A methionine on one of the target's helices gives this site much of its character: it is long, flexible and hydrophobic, and side chains from several parts of the binder rest on it. The target is an archaeal zinc finger ZPR1-type domain-containing protein, and the binder is a minibinder of 70 residues.

Target sequence: MESDVEFPCPTCNKEGCLKMLAHSSEIPYFGEHTQITISCENCGMRQTDFIPSEDRGAVSFSLSIEKYEHLNARVVRGSSGTIRIPELDLEISPGNQSTGYVSNVEGVINRFLDIIRMMMRQSASDSKLANDEKATEELHLLLQIELALVALIKGEIFGELSLEILDPVGHSIIGHDDAIKRDLTKEEIEELDTGPKSLIMNNDENTDE

Starting design: QRVRFRFIDPDDLPDLDGLRVIDYIRIRRPNPDNPNEVYEYILIRAYFDEDDDDDEYVLLRYYGDDPDRR

Predicted starting complex, target first:
């Protein structure tokens, strides 16, 4: 379903430029949901989110990666989902243009790996060109992370790393029987609330005061 | 090659209010010589040009001390 949206674009503030597309489907472990994409014809902003038919509230999912089966586990990241690999102190948190996607655990690990490799290329260039001791040290630290992520994908360090996704509006999931669901504490929600609000909101946003 | 990447001094960081930020990426590594200190890297993935839909990464580096604290 496609419709016009009446509020102004949160990015460019222009009125009358937002379009919304909604599609209902089912994803294993996530269940029945509506995929909503909002796009702005003026500035090109595009944001996708996944609204489950059952409200989960502010939750996290954690999966210790212990076998190849876990690498194939479904991951739905809503536009407000924060993804972590806590043992390596790695985190991706959403900005105001963050968008949801469907992947699996290996795909998410590869997203971290791509970022690490990008940084390593820059650090290697800086070390060679500037003879910079700090860039050489940075390269060494990043290489340790890269080797761990590669070893995880190859199954060489199963049981050593976890994937965690935290979502204050409950639009994210790690879909596996071994994943642990936990309600977020009020303190955790407040820390996560420093990011932008999702354009696709739960009904409780309205206040009758 | 297709990803634009640049380093910026934290003092030169543009105002993030109104910036179209896709993701913030944080990487923390303990200092091997001093375990009470942490190297922290923050990448901001965003559209820095209002007329350009190409995203860029800006990297901020912190080496255990607050650079604004002297």

That methionine is Met119 of the target. In the starting design, the binder's Phe5, Ile27, Tyr41, Leu43 and Leu59 all touched it. Alongside lay an exposed target strand, Asp89 to Pro94, and the loop after it, Gly95 to Ser98. The binder's second strand ran antiparallel to this edge, joined to it by backbone hydrogen bonds. Charged target residues, among them Lys134, Glu137 and Glu138, lined a neighboring helix.

Every gain, loss or null result below is a computed estimate, and the structures are models too; nothing was measured, and whether any design truly binds is unknown.

Each candidate was built from the running best, which at first was the starting design.

## Candidate 1: V21Q/R28Y

These swaps fell in the loop before strand 2 (V21Q) and on strand 2 itself (R28Y). The candidate was a far poorer predicted binder, so the running best stayed. Gln21 kept its backbone hydrogen bonds to the target's Asn96 and Gln97 but lost Val21's contact with Gly95. Tyr28 left Asp89 for Glu91, and the whole pose shifted. One likely cost was the loss of Arg28's positive charge beside the negative Asp89.

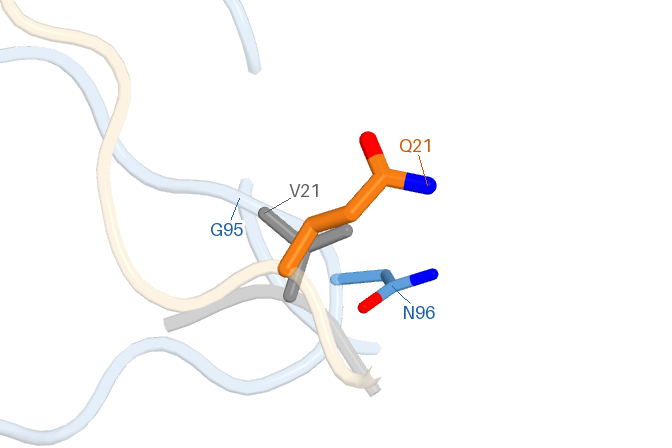
Close-up of V21Q, with the old side chain gray, the new one orange and the target's Gly95 and Asn96 blue. The close-ups each come from a single predicted structure, whose polar contacts are dashed; the discussion ignores those that don't recur across predictions.

## Candidate 2: V21H/L43I

Here the same loop position took a histidine, and Leu43 on strand 3 became isoleucine. The pair was predicted to destabilize the complex strongly, and neither swap was kept. Ile43 still rested on Met119. His21 held Gly95 and even gained a side-chain hydrogen bond to Asn96, while Leu19 and Tyr39 lost contacts with Asn96 and Glu137. Perhaps a polar side chain is a poor match for this spot, even when it finds a partner.

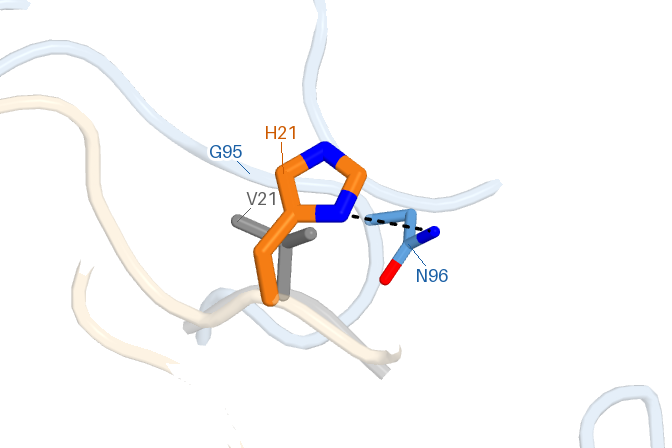
Close-up of V21H beside the target's Gly95 and Asn96.

## Candidate 3: R20T/D23F/Y24F

Three neighboring residues changed, from the loop into strand 2. Predicted affinity fell sharply, and the running best was unchanged. The model did not settle on a reliable placement, so the new contacts cannot be read. In the running best, Arg20 lay on Thr11 and Gln97, Asp23 formed a salt bridge with Arg77, and Tyr24 covered Pro94 and Gly95. Phe23 cannot replace that salt bridge, which may be part of the loss.

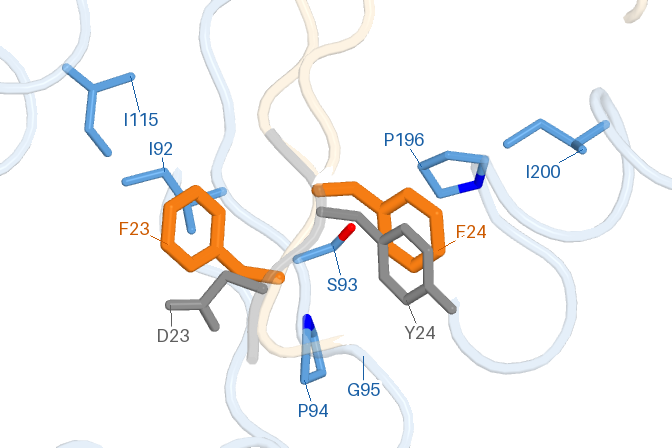
Close-up of D23F and Y24F near the target's Ile92, Ser93, Pro94 and Gly95.

## Candidate 4: F5L/V21I/Y39W

This candidate joined a swap on strand 1 (F5L), one in the loop (V21I) and one on strand 3 (Y39W). Together they were predicted to stabilize the complex, and all three were carried forward. Leu5 kept Phe5's contacts with Met118, Met119 and Gln122, and Ile21 kept Val21's with Gly95, Asn96 and Gln97. Trp39 gave up a hydrogen bond to Glu137 but still lay on Glu137 and Leu141, and now reached Lys134. The larger aromatic surface at position 39 may have helped, though the swaps were not tested apart.

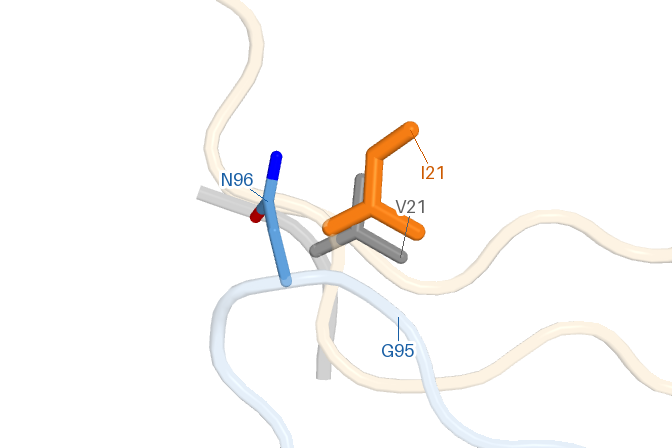
Close-up of V21I beside the target's Gly95 and Asn96.

## Candidate 5: L5F/L19F/I21Q

Phenylalanine returned at position 5, while the loop received L19F and I21Q. The set was computed to be highly unfavorable, and the running best kept Leu5, Leu19 and Ile21. Phe5 no longer touched Met119, Phe19 lost the backbone hydrogen bond to Asn96, and Gln21 lost Gly95, as it had in the first candidate. Polar Gln21 probably gave up useful hydrophobic contact, but its share cannot be separated out.

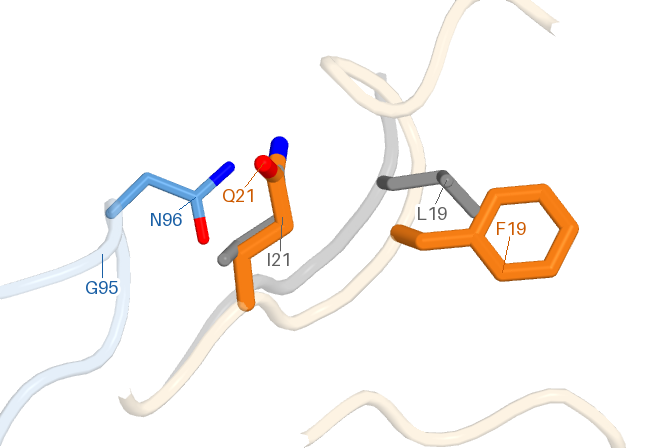
Close-up of L19F and I21Q beside the target's Gly95 and Asn96.

## Candidate 6: I21F/R29F

Both swaps introduced phenylalanine, one in the loop and one on strand 2. The result was a much poorer predicted binder, and it was set aside. Phe21 held Gly95 and added contact with Asn96. Phe29 still lay on Leu141 and Ile145, but Arg29's side-chain hydrogen bond to the backbone of Leu88 was gone. Phenylalanine cannot make that bond, a plausible reason for some of the drop.

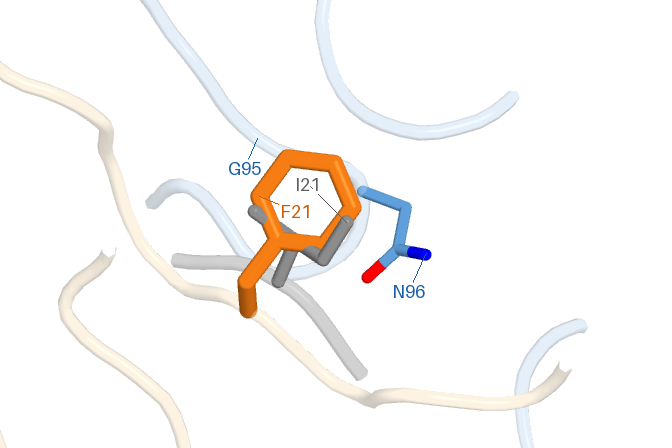
Close-up of I21F beside the target's Gly95 and Asn96.

## Candidate 7: D12N/Y24E

D12N sat in a loop with no steady target contact; Y24E sat on strand 2, against the target's edge. Predicted affinity fell by a large margin, and neither swap went forward. Position 24 kept its backbone hydrogen bonding with Ser93, but Glu24 lost Tyr24's contact with Pro94 and Gly95 and came close to Asp193. Two negative charges near each other are likely to be unfavorable.

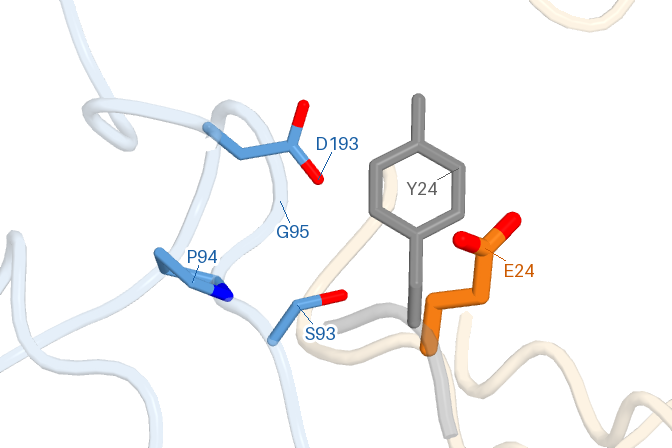
Close-up of Y24E near the target's Ser93, Pro94, Gly95 and Asp193.

## Candidate 8: Y24D/R61Y

Another acid was tried at position 24, together with R61Y on strand 4. The combination was predicted to be strongly deleterious, and the running best stood. With no dependable placement in the model, the new contacts are unknown. Before the swaps, Arg61 formed salt bridges with Asp126 and Glu138. Tyrosine carries no positive charge to offer those acids, which may account for some of the loss.

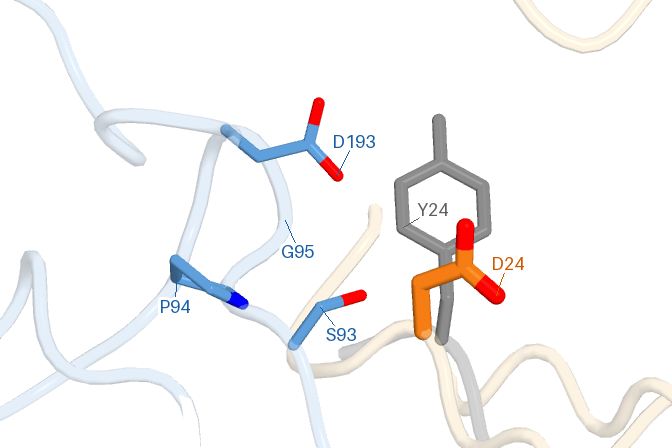
Close-up of Y24D near the target's Ser93, Pro94, Gly95 and Asp193.

## Candidate 9: R20Y/I25P

R20Y changed the loop, and I25P put a proline into strand 2. This was a far poorer predicted binder and was not kept. Once more the model gave no trustworthy placement. What stood to be lost was Arg20's contact with Thr11 and Gln97, and Ile25's with Ile92 and Ile115. Proline tends to disrupt strands, so I25P is a reasonable suspect, though not an isolated one.

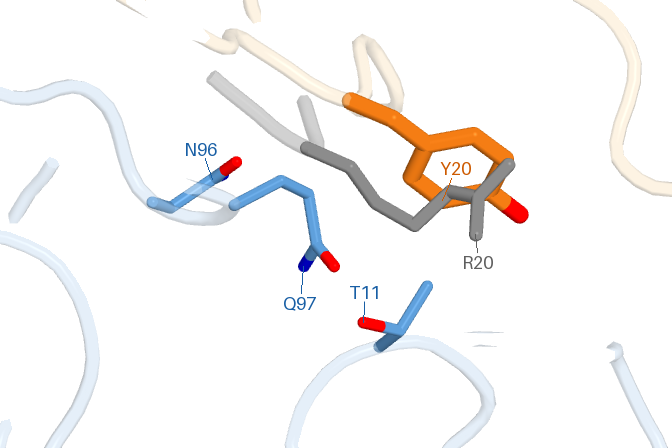
Close-up of R20Y near the target's Thr11, Asn96 and Gln97.

## Candidate 10: D23E/D66S

D23E lengthened an acidic side chain on strand 2, and D66S removed a charge from a loop away from the target. Predicted affinity rose, and both swaps joined the running best. Glu23 stayed on Ile92 but exchanged the salt bridge with Arg77 for one with Arg111. The gain may owe something to keeping an acid among these arginines; Ser66, like Asp66, had no steady target contact, and its share is unknown.

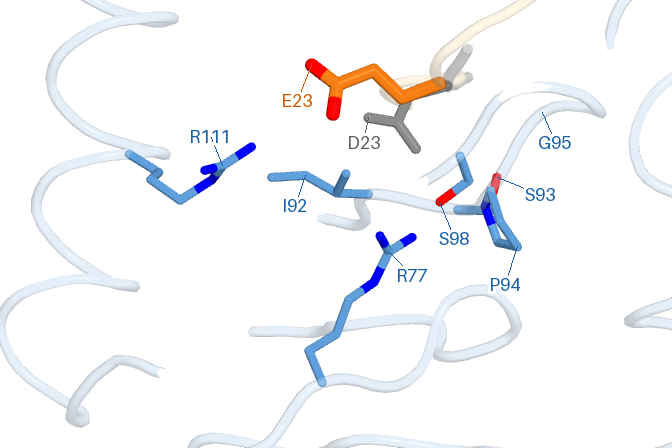
Close-up of D23E near the target's Arg77, Ile92, Ser98 and Arg111.

## Candidate 11: L13A/Y62E

Neither Leu13, in a loop, nor Tyr62, on strand 4, steadily touched the target. Even so, the two swaps were computed to be very unfavorable, and the running best was retained. The replacements made no steady contact either, and Val3 even gained contact with Met118. The interface does not explain the result; both swaps removed hydrophobic surface, which may have mattered within the binder itself.

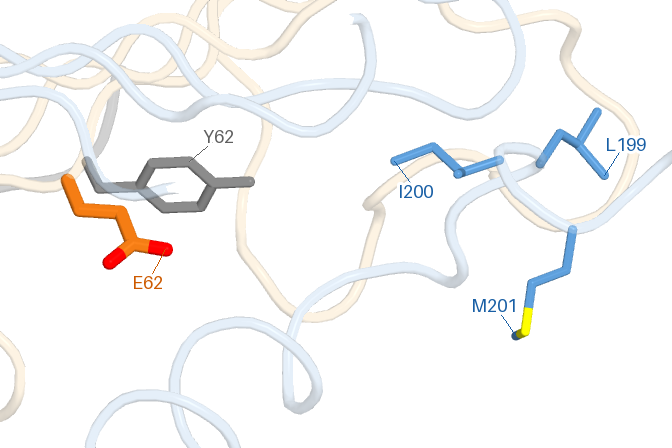
Close-up of Y62E near the target's Leu199, Ile200 and Met201.

## Candidate 12: Y24V/R29M/Y47L

Two swaps lay on strand 2 and one, Y47L, in a loop off the target. The trio was predicted to weaken the complex greatly, so it was dropped. Val24 kept backbone hydrogen bonding with Ser93 but lost Pro94 and Gly95. Met29 gained contact with Leu141 and Leu142, yet could not replace Arg29's hydrogen bond to the Leu88 backbone. That missing polar link is one possible cause among several.

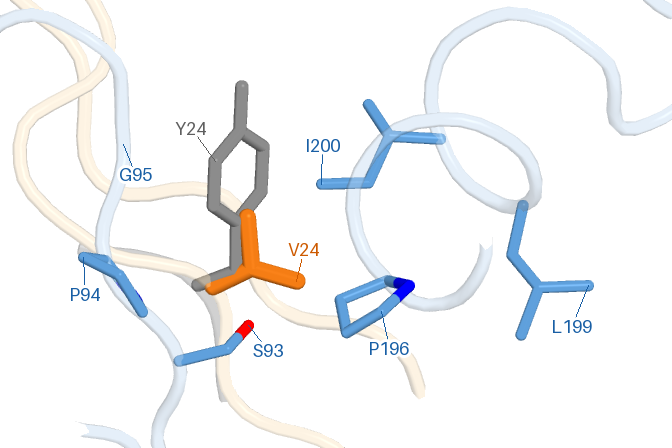
Close-up of Y24V near the target's Ser93, Pro94, Gly95 and Pro196.

## Candidate 13: I22L/Y24V/L60R

Y24V came back, now with I22L on the same strand and L60R on strand 4. It made a far poorer predicted binder, and the running best did not change. Leu22 preserved the backbone pairing with Gly95, and Arg60, like Leu60, touched nothing steadily. Val24 again lost Pro94 and Gly95, while Leu5 lost Gln122 and Tyr63 lost Lys134. Valine's smaller, non-aromatic side chain may cover this edge less well.

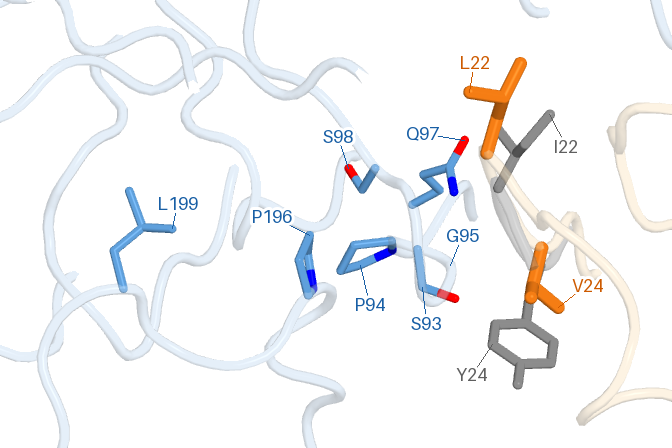
Close-up of I22L and Y24V near the target's Ser93, Pro94, Gly95 and Gln97.

## Candidate 14: D11E/Y47L/L59I

D11E and Y47L were loop swaps away from the target, and L59I was on strand 4. Together they were predicted to be severely deleterious, and none was adopted. Leu59 had only grazed Met119 in the running best, and Ile59 did not reach it. So small a contact change does not explain so large a drop.

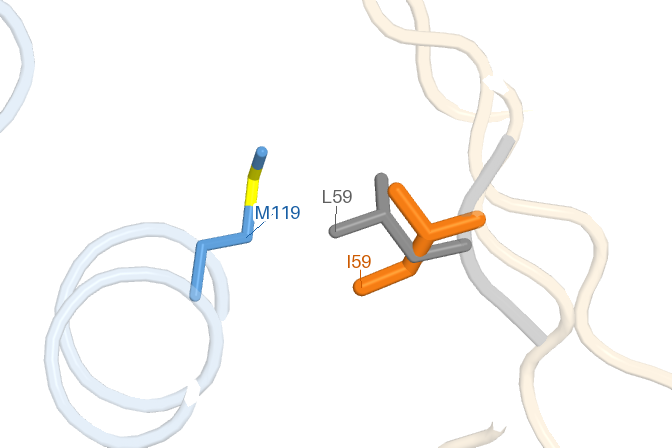
Close-up of L59I beside the target's Met119.

## Candidate 15: L13A/Y24V

This pair reused two earlier swaps, one in a loop and one on strand 2. It was a poorer predicted binder, though by less than the candidates that had carried either swap before, and the running best remained. Ala13 had no steady contact. Val24 kept Ser93 through the backbone but lost Pro94 and Gly95, consistent with a benefit from tyrosine's larger aromatic surface.

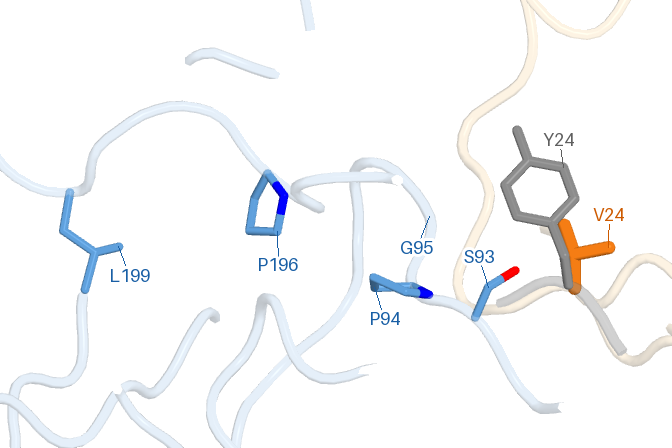
Close-up of Y24V near the target's Ser93, Pro94, Gly95 and Leu199.

## Candidate 16: Q1G/D11E/L60R

All three positions, two in loops and one on strand 4, lacked steady target contact. The swaps were nevertheless predicted to destabilize the complex badly, and they were discarded. No contact with the target changed, so the interface offers no explanation.

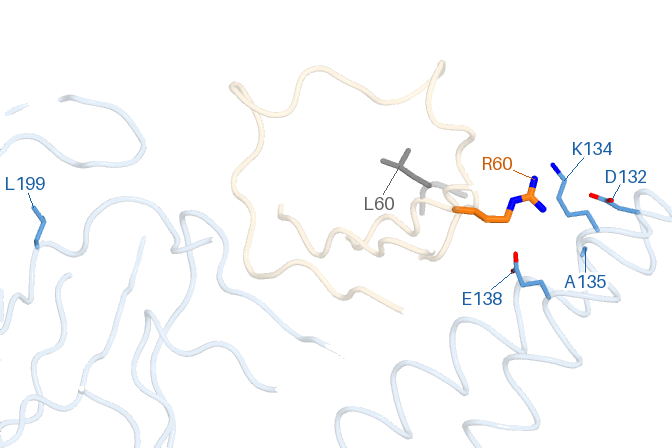
Close-up of L60R near the target's Asp132, Lys134, Ala135 and Glu138.

## Candidate 17: R2Q/L59F/Y63R

R2Q changed the tail before strand 1, while L59F and Y63R changed strand 4. Predicted affinity fell, and the running best held. Gln2 removed a positive charge from near Arg121, and Phe59 made fuller contact with Met119, both apparently helpful. Arg63, however, lay on Lys134 where Tyr63 had been. Placing like charges together may have outweighed those changes.

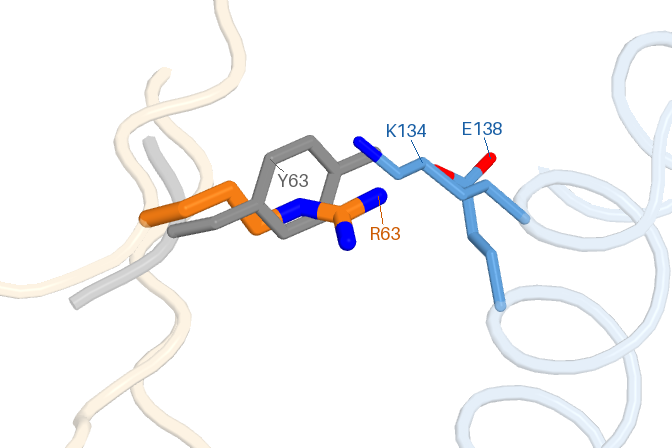
Close-up of Y63R near the target's Lys134 and Glu138.

## Candidate 18: R2P/R28F/R69Q

Three arginines were replaced: two in loops near the chain ends and Arg28 on strand 2. The set was computed to be unfavorable, and the running best was kept. Pro2 no longer approached Arg121, and Gln69, like Arg69, had no steady contact. Phe28 kept the backbone pairing with Asp89 but lost the side-chain contact, and Trp39 lost Leu141. As with R28Y, losing a positive charge beside Asp89 may have hurt.

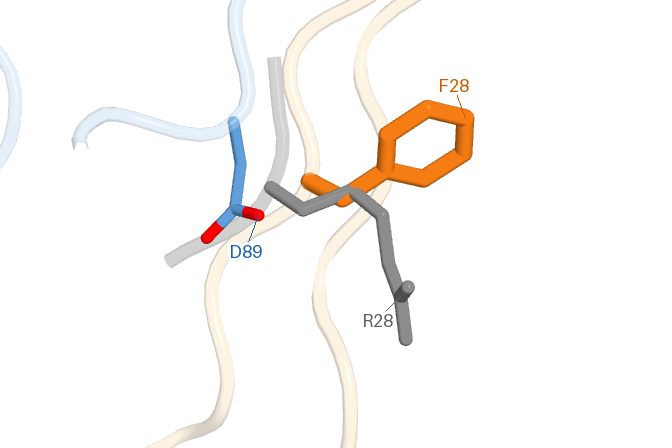
Close-up of R28F beside the target's Asp89.

## The overall best and what this target wants

The overall best was candidate 10, which carries F5L, V21I, D23E, Y39W and D66S and is a better predicted binder than the starting design.

Final design: QRVRLRFIDPDDLPDLDGLRIIEYIRIRRPNPDNPNEVWEYILIRAYFDEDDDDDEYVLLRYYGDSPDRR

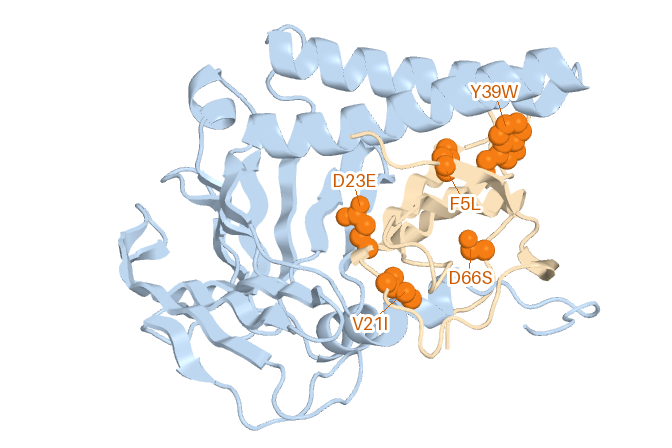
The whole final complex, with the target pale blue, the binder pale orange and the side chains that differ from the start shown as orange spheres.

The predictions favor a binder strand paired with the target's edge from Asp89 to Gly95, with side chains suited to each neighbor. At position 21, beside Gly95, they favor a branched hydrophobic residue, valine or isoleucine; glutamine, histidine and phenylalanine all appeared in losing sets. At 23, an acid suits the nearby Arg77 and Arg111. At 24, tyrosine covers Pro94 and Gly95, and no set that replaced it did well. Arginine is favored at 28, beside Asp89, and at 29, where it bonds to the Leu88 backbone.

Toward the helices, the predictions favor hydrophobic side chains over Met118 and Met119, including leucine at 5, and a large aromatic at 39 near Glu137 and Leu141. Arginine at 61 answers Asp126 and Glu138.

What to avoid, on these predictions, is an acid at 24 near Asp193, proline within the pairing strand, and added positive charge at 63 beside Lys134. Positions off the interface also deserve caution: sets changing Leu13, Leu60 or Tyr62 lost ground without a contact to explain it. Because every candidate combined swaps, these are leanings rather than proven single-residue effects.